# Refining a minibinder against a CheW-like protein

The starting design is an 85-residue helical minibinder whose second and third helices lie against a CheW-like domain-containing protein from Pseudomonadota. The structures and binding effects described here may be plausible, but all are computed rather than measured.

Target sequence: MKTAAKITTPHHNPHRYVLLHFDDRYLFVPQADVHAVEIIADAHLTRTATGSVGWFGHGSESPLFCLDKALSLLLEVPESREYFVLLKAAKQPFGLTCDEVENIDLQREHLHRQKLPTVMKTTFSPISQLVIYQSQLGCVCQGADLVHYLTQLSKQFMQGRR

Starting design: MIDEFKKSFSEFEEEQSENASEIERKIVTFLVQITERNIIFEVKEELRKAKSKKKVRKLEKEFKKSQKRKKEELKPKFKELFEIF

The two are predicted to dock like this:
């Protein structure tokens, strides 16, 4: 069975998130911003000149990116990255590798949201809030901000190789 | 320069994690690593634009001051987050 598990957004539900887990990092992305969740085995993994780790999709190349725990580019995919999440974007979705994926409802009061410290704010950073969930520290990232962030990392990577 | 900034943040991280619980260490590590990433991104952008050794030295001084300020801004946030757990 090759059909990817697609995360269905039944309607605008601002409390539903896709939780991406990798390297002890938890990214909470609004479910509405996620196009699909796929298995890494279905991707074409290769080194690229753009800093991506490959691509996904028939004829229309969704770039795949891999981030370390500091949210910097990894140029090789760790063995643990069994999935990737396709983030909605203007042209084609952008892929982000992860170890695990789950659906989370952040409506519950047992979830602690914290304002992002000013020191962590930048115009390119994808993080909008800090979240404490099940004794783990995570961050909320809007999908468009993640796509923009990945684009900026790719641009810097390409500029650094000149 | 970048290696020096990384070393300075690493020393700060170790200092702030002294006698910390496991979750407190995760908080310190996460916030320091993201702050470091943000500064290093900016350093790389500004160094690419610099045309002279004089500008590079000026940038180095400015970023060292920024790093010190960011470390001081992080300390109260660590404490705030520690109290949540």
């Amino acid at each position: 069975m090759k059909t990817a598990a697609k995360i269905t957004t039944p309607h605008h539900n601002p409390h539903r998130y896709v939780l991406l887990h990798f390297d002890d990092r938890y990214l909470f992305v609004p479910q509405a911003d996620v196009h699909a969740v796929e298995i890494i085995a279905d991707a074409h993994l290769t080194r690229t000149a753009t800093g991506s780790v490959g691509w996904f999709g028939h004829g229309s190349e969704s770039p795949l990116f891999c981030l370390d725990k500091a949210l910097s580019l990894l140029l090789e995919v760790p063995e643990s990255r069994e999935y990737f999440v396709l983030l909605k974007a203007a042209k084609q979705p952008f892929g982000l590798t992860c170890d695990e994926v789950e659906n989370i409802d952040l409506q519950r009061e047992h979830l602690h949201r914290q304002k992002l410290p000013t020191v962590m704010k930048t115009t390119f950073s994808p993080i909008s809030q800090l979240v404490i969930y099940q004794s783990q520290l995570g961050c909320v990232c809007q999908g468009a901000d993640l796509v923009h962030y990945l684009t900026q990392l790719s641009k810097q990577f390409m500029q650094g190789r000149r | 320069m970048i290696d020096e900034f990384k070393k300075s943040f690493s020393e700060f991280e170790e200092e702030q994690s002294e006698n910390a619980s496991e979750i407190e260490r995760k908080i310190v590590t996460f916030l320091v690593q993201i702050t470091e990433r943000n500064i290093i991104f900016e350093v790389k952008e500004e160094l690419r634009k610099a045309k002279s050794k004089k500008k590079v030295r000026k940038l180095e001084k400015e970023f060292k001051k920024s790093q010190k300020r960011k470390k001081e801004e992080l300390k109260p946030k660590f404490k705030e987050l520690f109290e949540i757990f």

Helix 2 supplies most of the interface, setting Phe30, Leu31, Ile34 and Phe41 against largely hydrophobic surface. Helix 3 follows the target loop from Gln114 to Val119. Each round makes one or two replacements in the parent, the best design so far, and is judged against it.

## The two contact helices

Q: What happens when Phe41 to Thr in helix 2 is paired with Lys77 to Gln in helix 3?

A: The variant is expected to be a weaker binder and is dropped. Phe41 rests against target Phe124, Gln152, Leu153 and Gln156, whereas the small threonine only grazes Gln156. Gln77 lacks the lysine's hydrogen bond to the backbone of target Lys115. Either loss could matter.

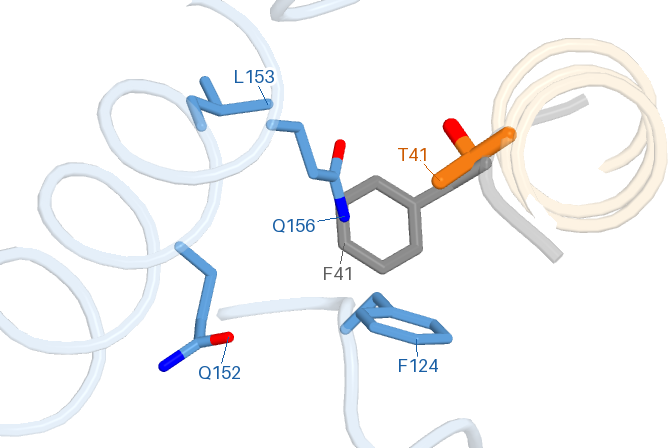
Phe41 to Thr, with the old side chain gray, the new one orange, and target Phe124, Gln152, Leu153 and Gln156 blue. Dashes in these pictures mark polar contacts in a single prediction; the text goes by what most predictions agree on, which may be fewer bonds.

Q: How does Leu74 to Ile, in helix 3, fare?

A: The calculation disfavors it, so leucine stays. Contact shifts from target Val119 to Met120, while binder Ile34 loses Met120 and Phe41 loses its backbone hydrogen bond to target Gln156. Branching nearer the backbone may disturb the fit of the neighboring helix.

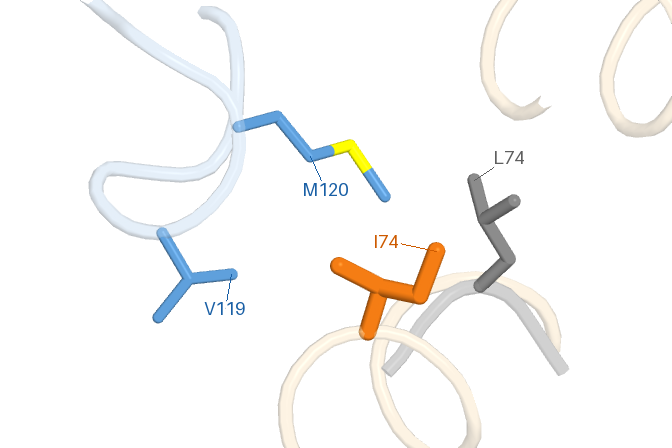
Leu74 to Ile beside target Val119 and Met120.

Q: What about Ile84 to Trp, at the end of helix 3?

A: It is predicted to be neutral and is not kept. Tryptophan retains target Gln114 and Ile132 and also reaches His112, suggesting that this edge has room for a large ring without needing one.

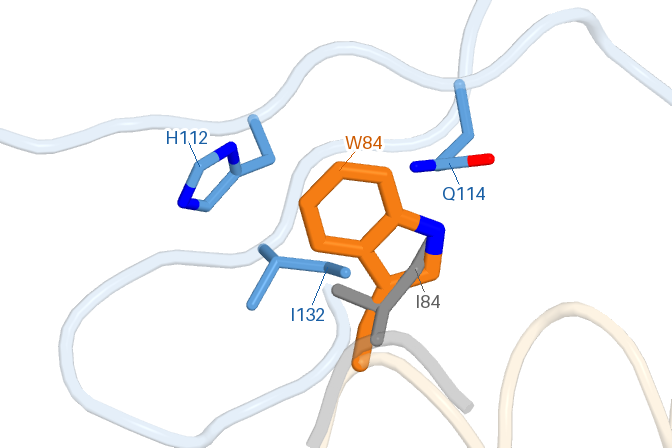
Ile84 to Trp with target His112, Gln114 and Ile132.

Q: One turn earlier, what does Glu80 to Arg do?

A: This replacement is predicted to be very harmful and is rejected. Glu80 only brushes target Gln114, yet the variant cannot be placed reliably on the target. The charge reversal may matter, but the contacts do not explain the result.

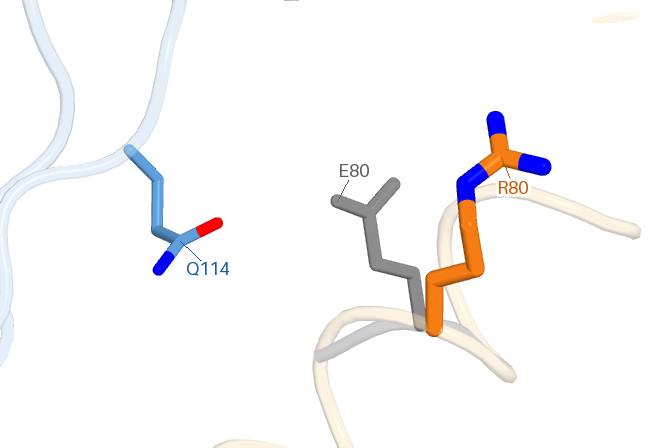
Glu80 to Arg near target Gln114, with the variant laid onto the parent's pose.

## The middle of helix 2

Q: What is the effect of Gln33 to Tyr?

A: By the model, the variant is far less likely to bind, and the parent stands. Gln33 hydrogen-bonds to target Arg25, while with tyrosine no dependable binding arrangement emerges. The rigid ring may be unable to reproduce that polar contact.

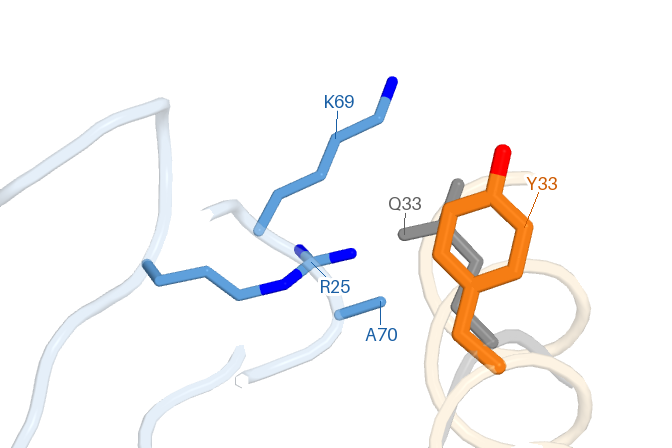
Gln33 to Tyr near target Arg25, Lys69 and Ala70.

Q: And Gln33 to Leu together with Asn38 to His?

A: The pair is predicted to be deleterious and is discarded. Leucine cannot hydrogen-bond to target Arg25. His38 keeps target Thr122 but gives up the asparagine's contact with Phe124 and its hydrogen bond to the Met120 backbone. The round does not separate these losses.

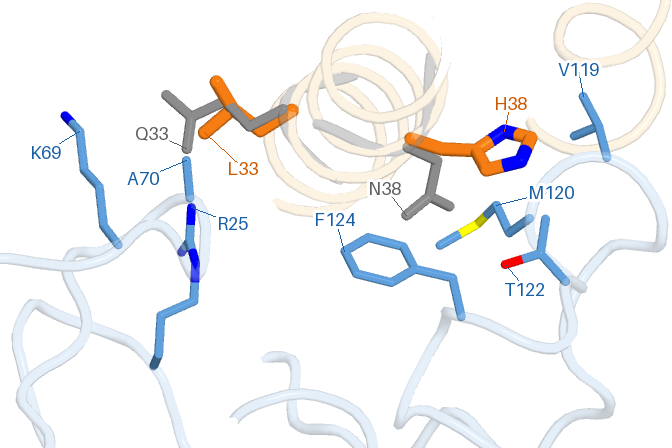
Gln33 to Leu and Asn38 to His, with target residues including Arg25, Met120, Thr122 and Phe124.

Q: What comes of Asn38 to Leu alone?

A: This design is expected to be a stronger binder and becomes the parent. Leucine trades the hydrogen bond to the target backbone for packing against Met120 and Ser125, and binder Leu31 gains target Leu130 and Leu137. The site appears to reward nonpolar packing more than that hydrogen bond.

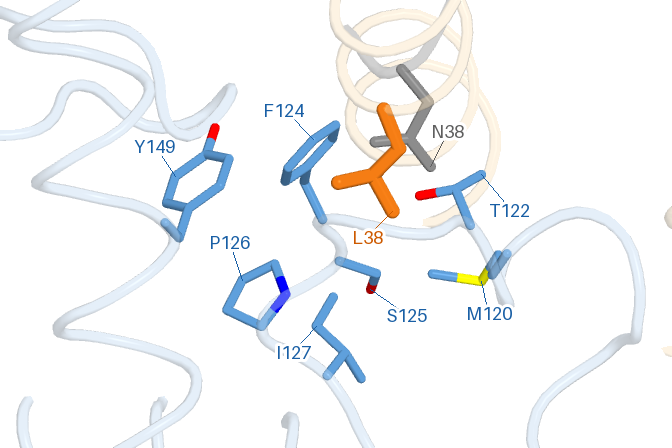
Asn38 to Leu among target Met120, Thr122, Phe124, Ser125 and Tyr149.

## Along the target's strands and adjoining loops

Q: How do Leu31 to Gln in helix 2 and Leu74 to Ile in helix 3 work together?

A: They are strongly disfavored by the calculation, and neither is kept. In the parent, Leu31 touches target Leu130 and Leu137, and Leu74 touches target Val119; the variant's placement is uncertain. Burying an amide among leucines is probably costly, although Ile74 is already unfavorable alone in an earlier round.

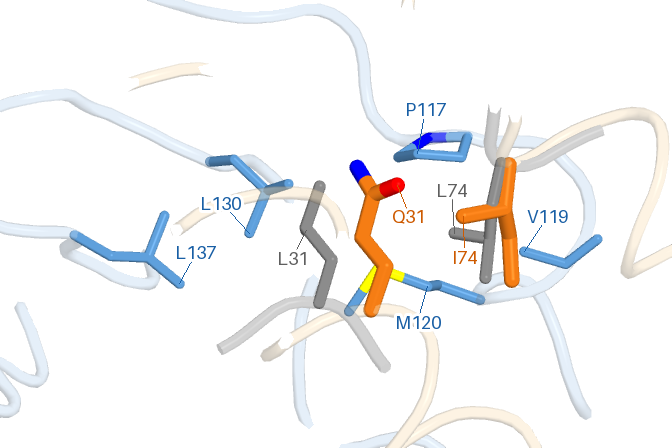
Leu31 to Gln and Leu74 to Ile with target Val119, Met120, Leu130 and Leu137.

Q: What follows from Phe30 to Leu in helix 2, with Phe85 to Asp at the binder's tail?

A: A much weaker binder is expected, so the parent stays. Leu30 holds target Arg25, Leu137 and Cys139 but loses Gly138. Asp85 loses the ring's contact with target Ile132 and scarcely reaches Ser135. A charge beside that hydrophobic strand may be unwelcome, but either replacement could be responsible.

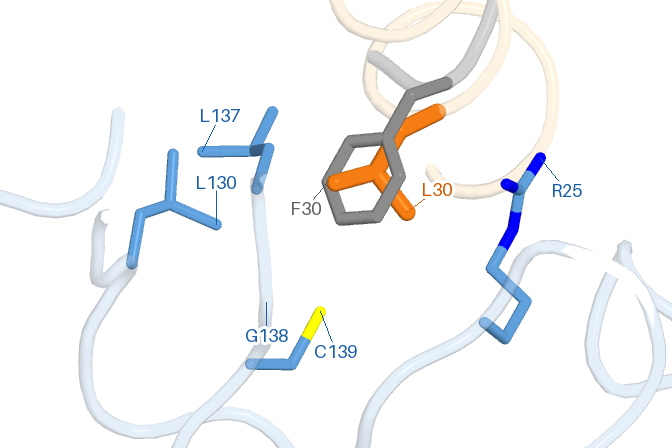
Phe30 to Leu beside target Arg25, Leu137, Gly138 and Cys139.

Q: What about Ile39 to Leu in helix 2 plus Lys77 to Val in helix 3?

A: The combination is predicted to be harmless, though it is not adopted. Position 39 goes from marginal contact with target Val119 to no lasting contact. Val77 keeps target Pro117 but loses Leu130 and the hydrogen bond to the Lys115 backbone. A new hydrogen bond from binder Glu80 to target Gln114 may help compensate.

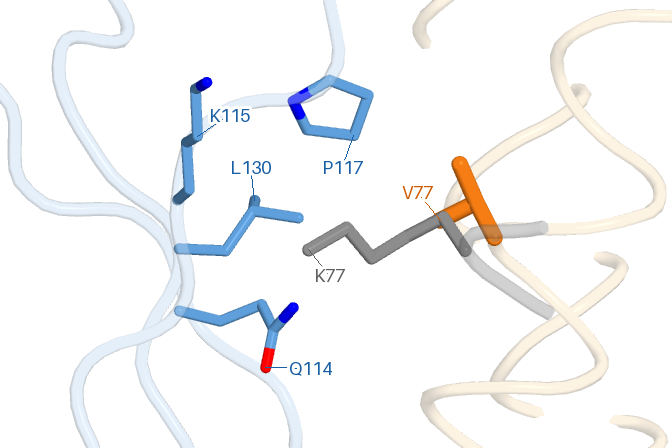
Lys77 to Val with target Gln114, Lys115, Pro117 and Leu130.

Q: How does helix 2 respond to Phe30 to Gln and Arg37 to Asn?

A: The calculation favors the pair, and both are carried forward. Gln30 stays against target Arg25 and Leu137, exchanging contacts with Gly138 and Cys139 for hydrogen bonds to the Asp24 and Leu137 backbones. Asn37 preserves the arginine's hydrogen bond to target Ser72 and adds others to Tyr149 and the Ala70 backbone. Amides both donate and accept hydrogen bonds, which may suit these exposed backbone groups.

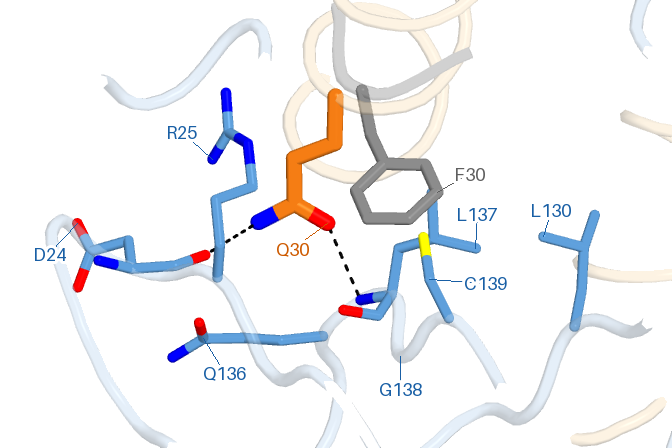
Phe30 to Gln with target Asp24, Arg25, Leu137, Gly138 and Cys139.

## The target helix and the edges of the interface

Q: What do Phe41 to Leu in helix 2 and Ile84 to Tyr in helix 3 do?

A: Together they are predicted to be beneficial, and the variant becomes the parent. Leu41 keeps the phenylalanine's partners, adds target Tyr149 and restores the backbone hydrogen bond to Gln156. Unlike threonine, leucine seems large enough to fill this site. Tyr84 adds target His112, as the neutral tryptophan does, and binder Lys26 gains a salt bridge with target Asp24. Neither replacement can be credited alone.

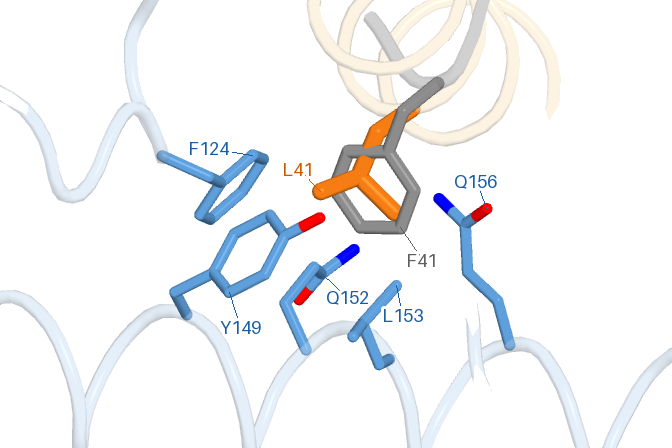
Phe41 to Leu among target Phe124, Tyr149, Gln152, Leu153 and Gln156.

Q: What if Lys6 to Arg in helix 1 accompanies the reversal Gln30 to Phe?

A: The model finds binding about equally likely, so the parent is unchanged. Neither residue at position 6 engages the target. Phe30 regains target Gly138 and Cys139 but forfeits the hydrogen bond to the Asp24 backbone. This apparently even trade hints that Asn37 matters more than Gln30 in their joint gain.

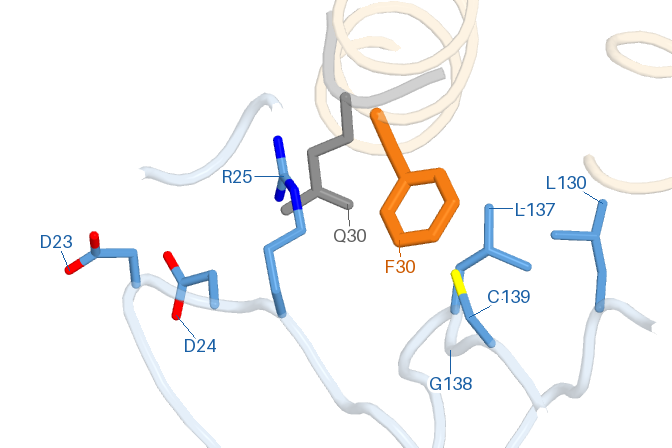
Gln30 to Phe near target Asp24, Arg25, Leu137, Gly138 and Cys139.

Q: How does the design fare with Ile39 to Arg in helix 2 and Glu73 to Lys in helix 3?

A: The pair is predicted to be highly deleterious and is dropped. In the parent, Ile39 skims target Val119 and Thr122, while Glu73 lies against target Thr118 and Val119 and accepts a hydrogen bond from the latter's backbone. The variant has no trustworthy pose. Lysine's inability to accept that bond, or the added positive charge, may be the cause.

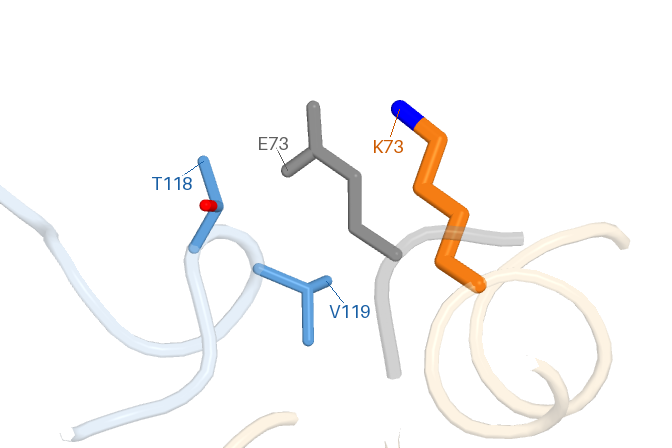
Glu73 to Lys beside target Thr118 and Val119.

Q: What happens when Gln30 to Phe comes with Phe85 to Leu at the tail?

A: The predicted effect is neutral, and the parent is retained. Phe30 again swaps a hydrogen bond for broader packing, while Leu85 lets go of target Ile132. The terminal ring therefore seems dispensable in this setting.

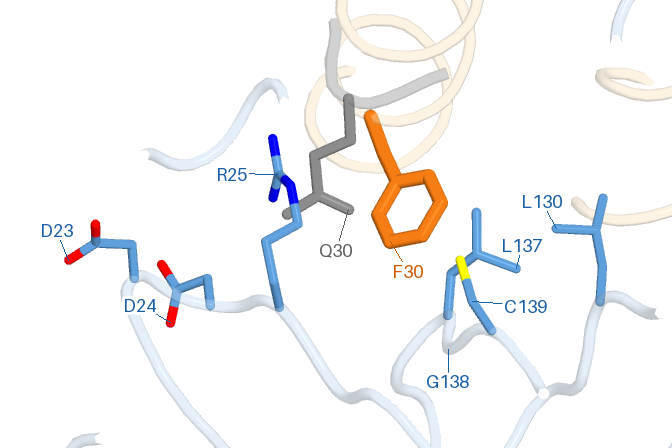
Gln30 to Phe with target Asp24, Arg25, Leu130, Leu137 and Cys139.

Q: What results from Glu42 to Met in helix 2 and Glu80 to Met in helix 3?

A: The calculation heavily disfavors this variant, and both glutamates stay. Met42 still touches target Thr122 but loses hydrogen bonds to the backbone and side chain of Thr123. Met80 gains a hydrogen bond from its backbone to target Gln114, while binder Lys26 loses its salt bridge. The lost bonds are a plausible cause, though the arginine round suggests that position 80 is sensitive too.

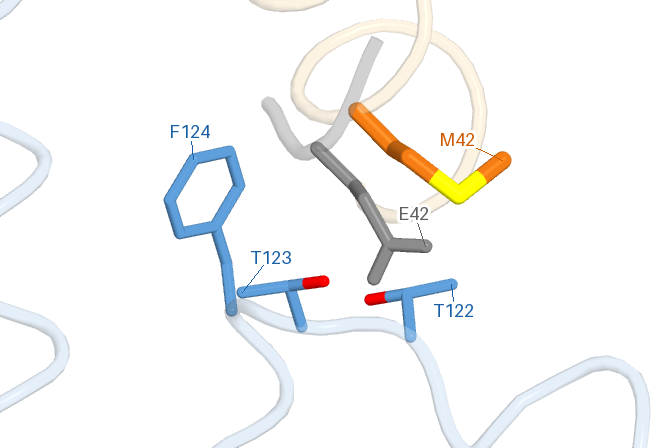
Glu42 to Met with target Thr122, Thr123 and Phe124.

## The interface as a whole

The best design carries Phe30 to Gln, Arg37 to Asn, Asn38 to Leu, Phe41 to Leu and Ile84 to Tyr. It is expected to be a much stronger binder than the starting design.

Final design: MIDEFKKSFSEFEEEQSENASEIERKIVTQLVQITENLIILEVKEELRKAKSKKKVRKLEKEFKKSQKRKKEELKPKFKELFEYF

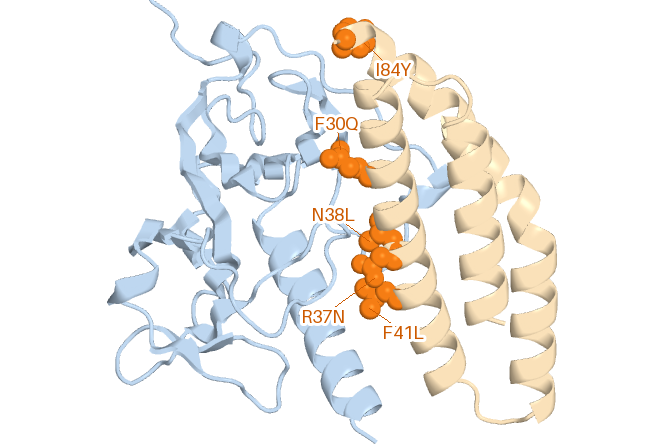
The final complex, with the target pale blue, the binder pale orange and the side chains that differ from the start as orange spheres.

The predictions favor a hydrophobic stripe along helix 2, with Leu31, Ile34, Leu38 and Leu41 covering the target from Leu137 past Met120 to Leu153. Leucine at 38 has the clearest support, because it is tested alone. Beside the stripe, they favor polar side chains that hydrogen-bond to the backbone of the target's loops: Asn37, Glu42 and, on helix 3, Glu73. Binder position 30 takes glutamine or phenylalanine, and 84 accommodates an aromatic ring.

The predictions argue against tyrosine at 33, isoleucine at 74 and arginine at 80. Less directly, through paired replacements, they also advise avoiding polar residues at 31 and 41, positive charge at 39 and 73, aspartate at 85, and the loss of the hydrogen bonds made by Glu42.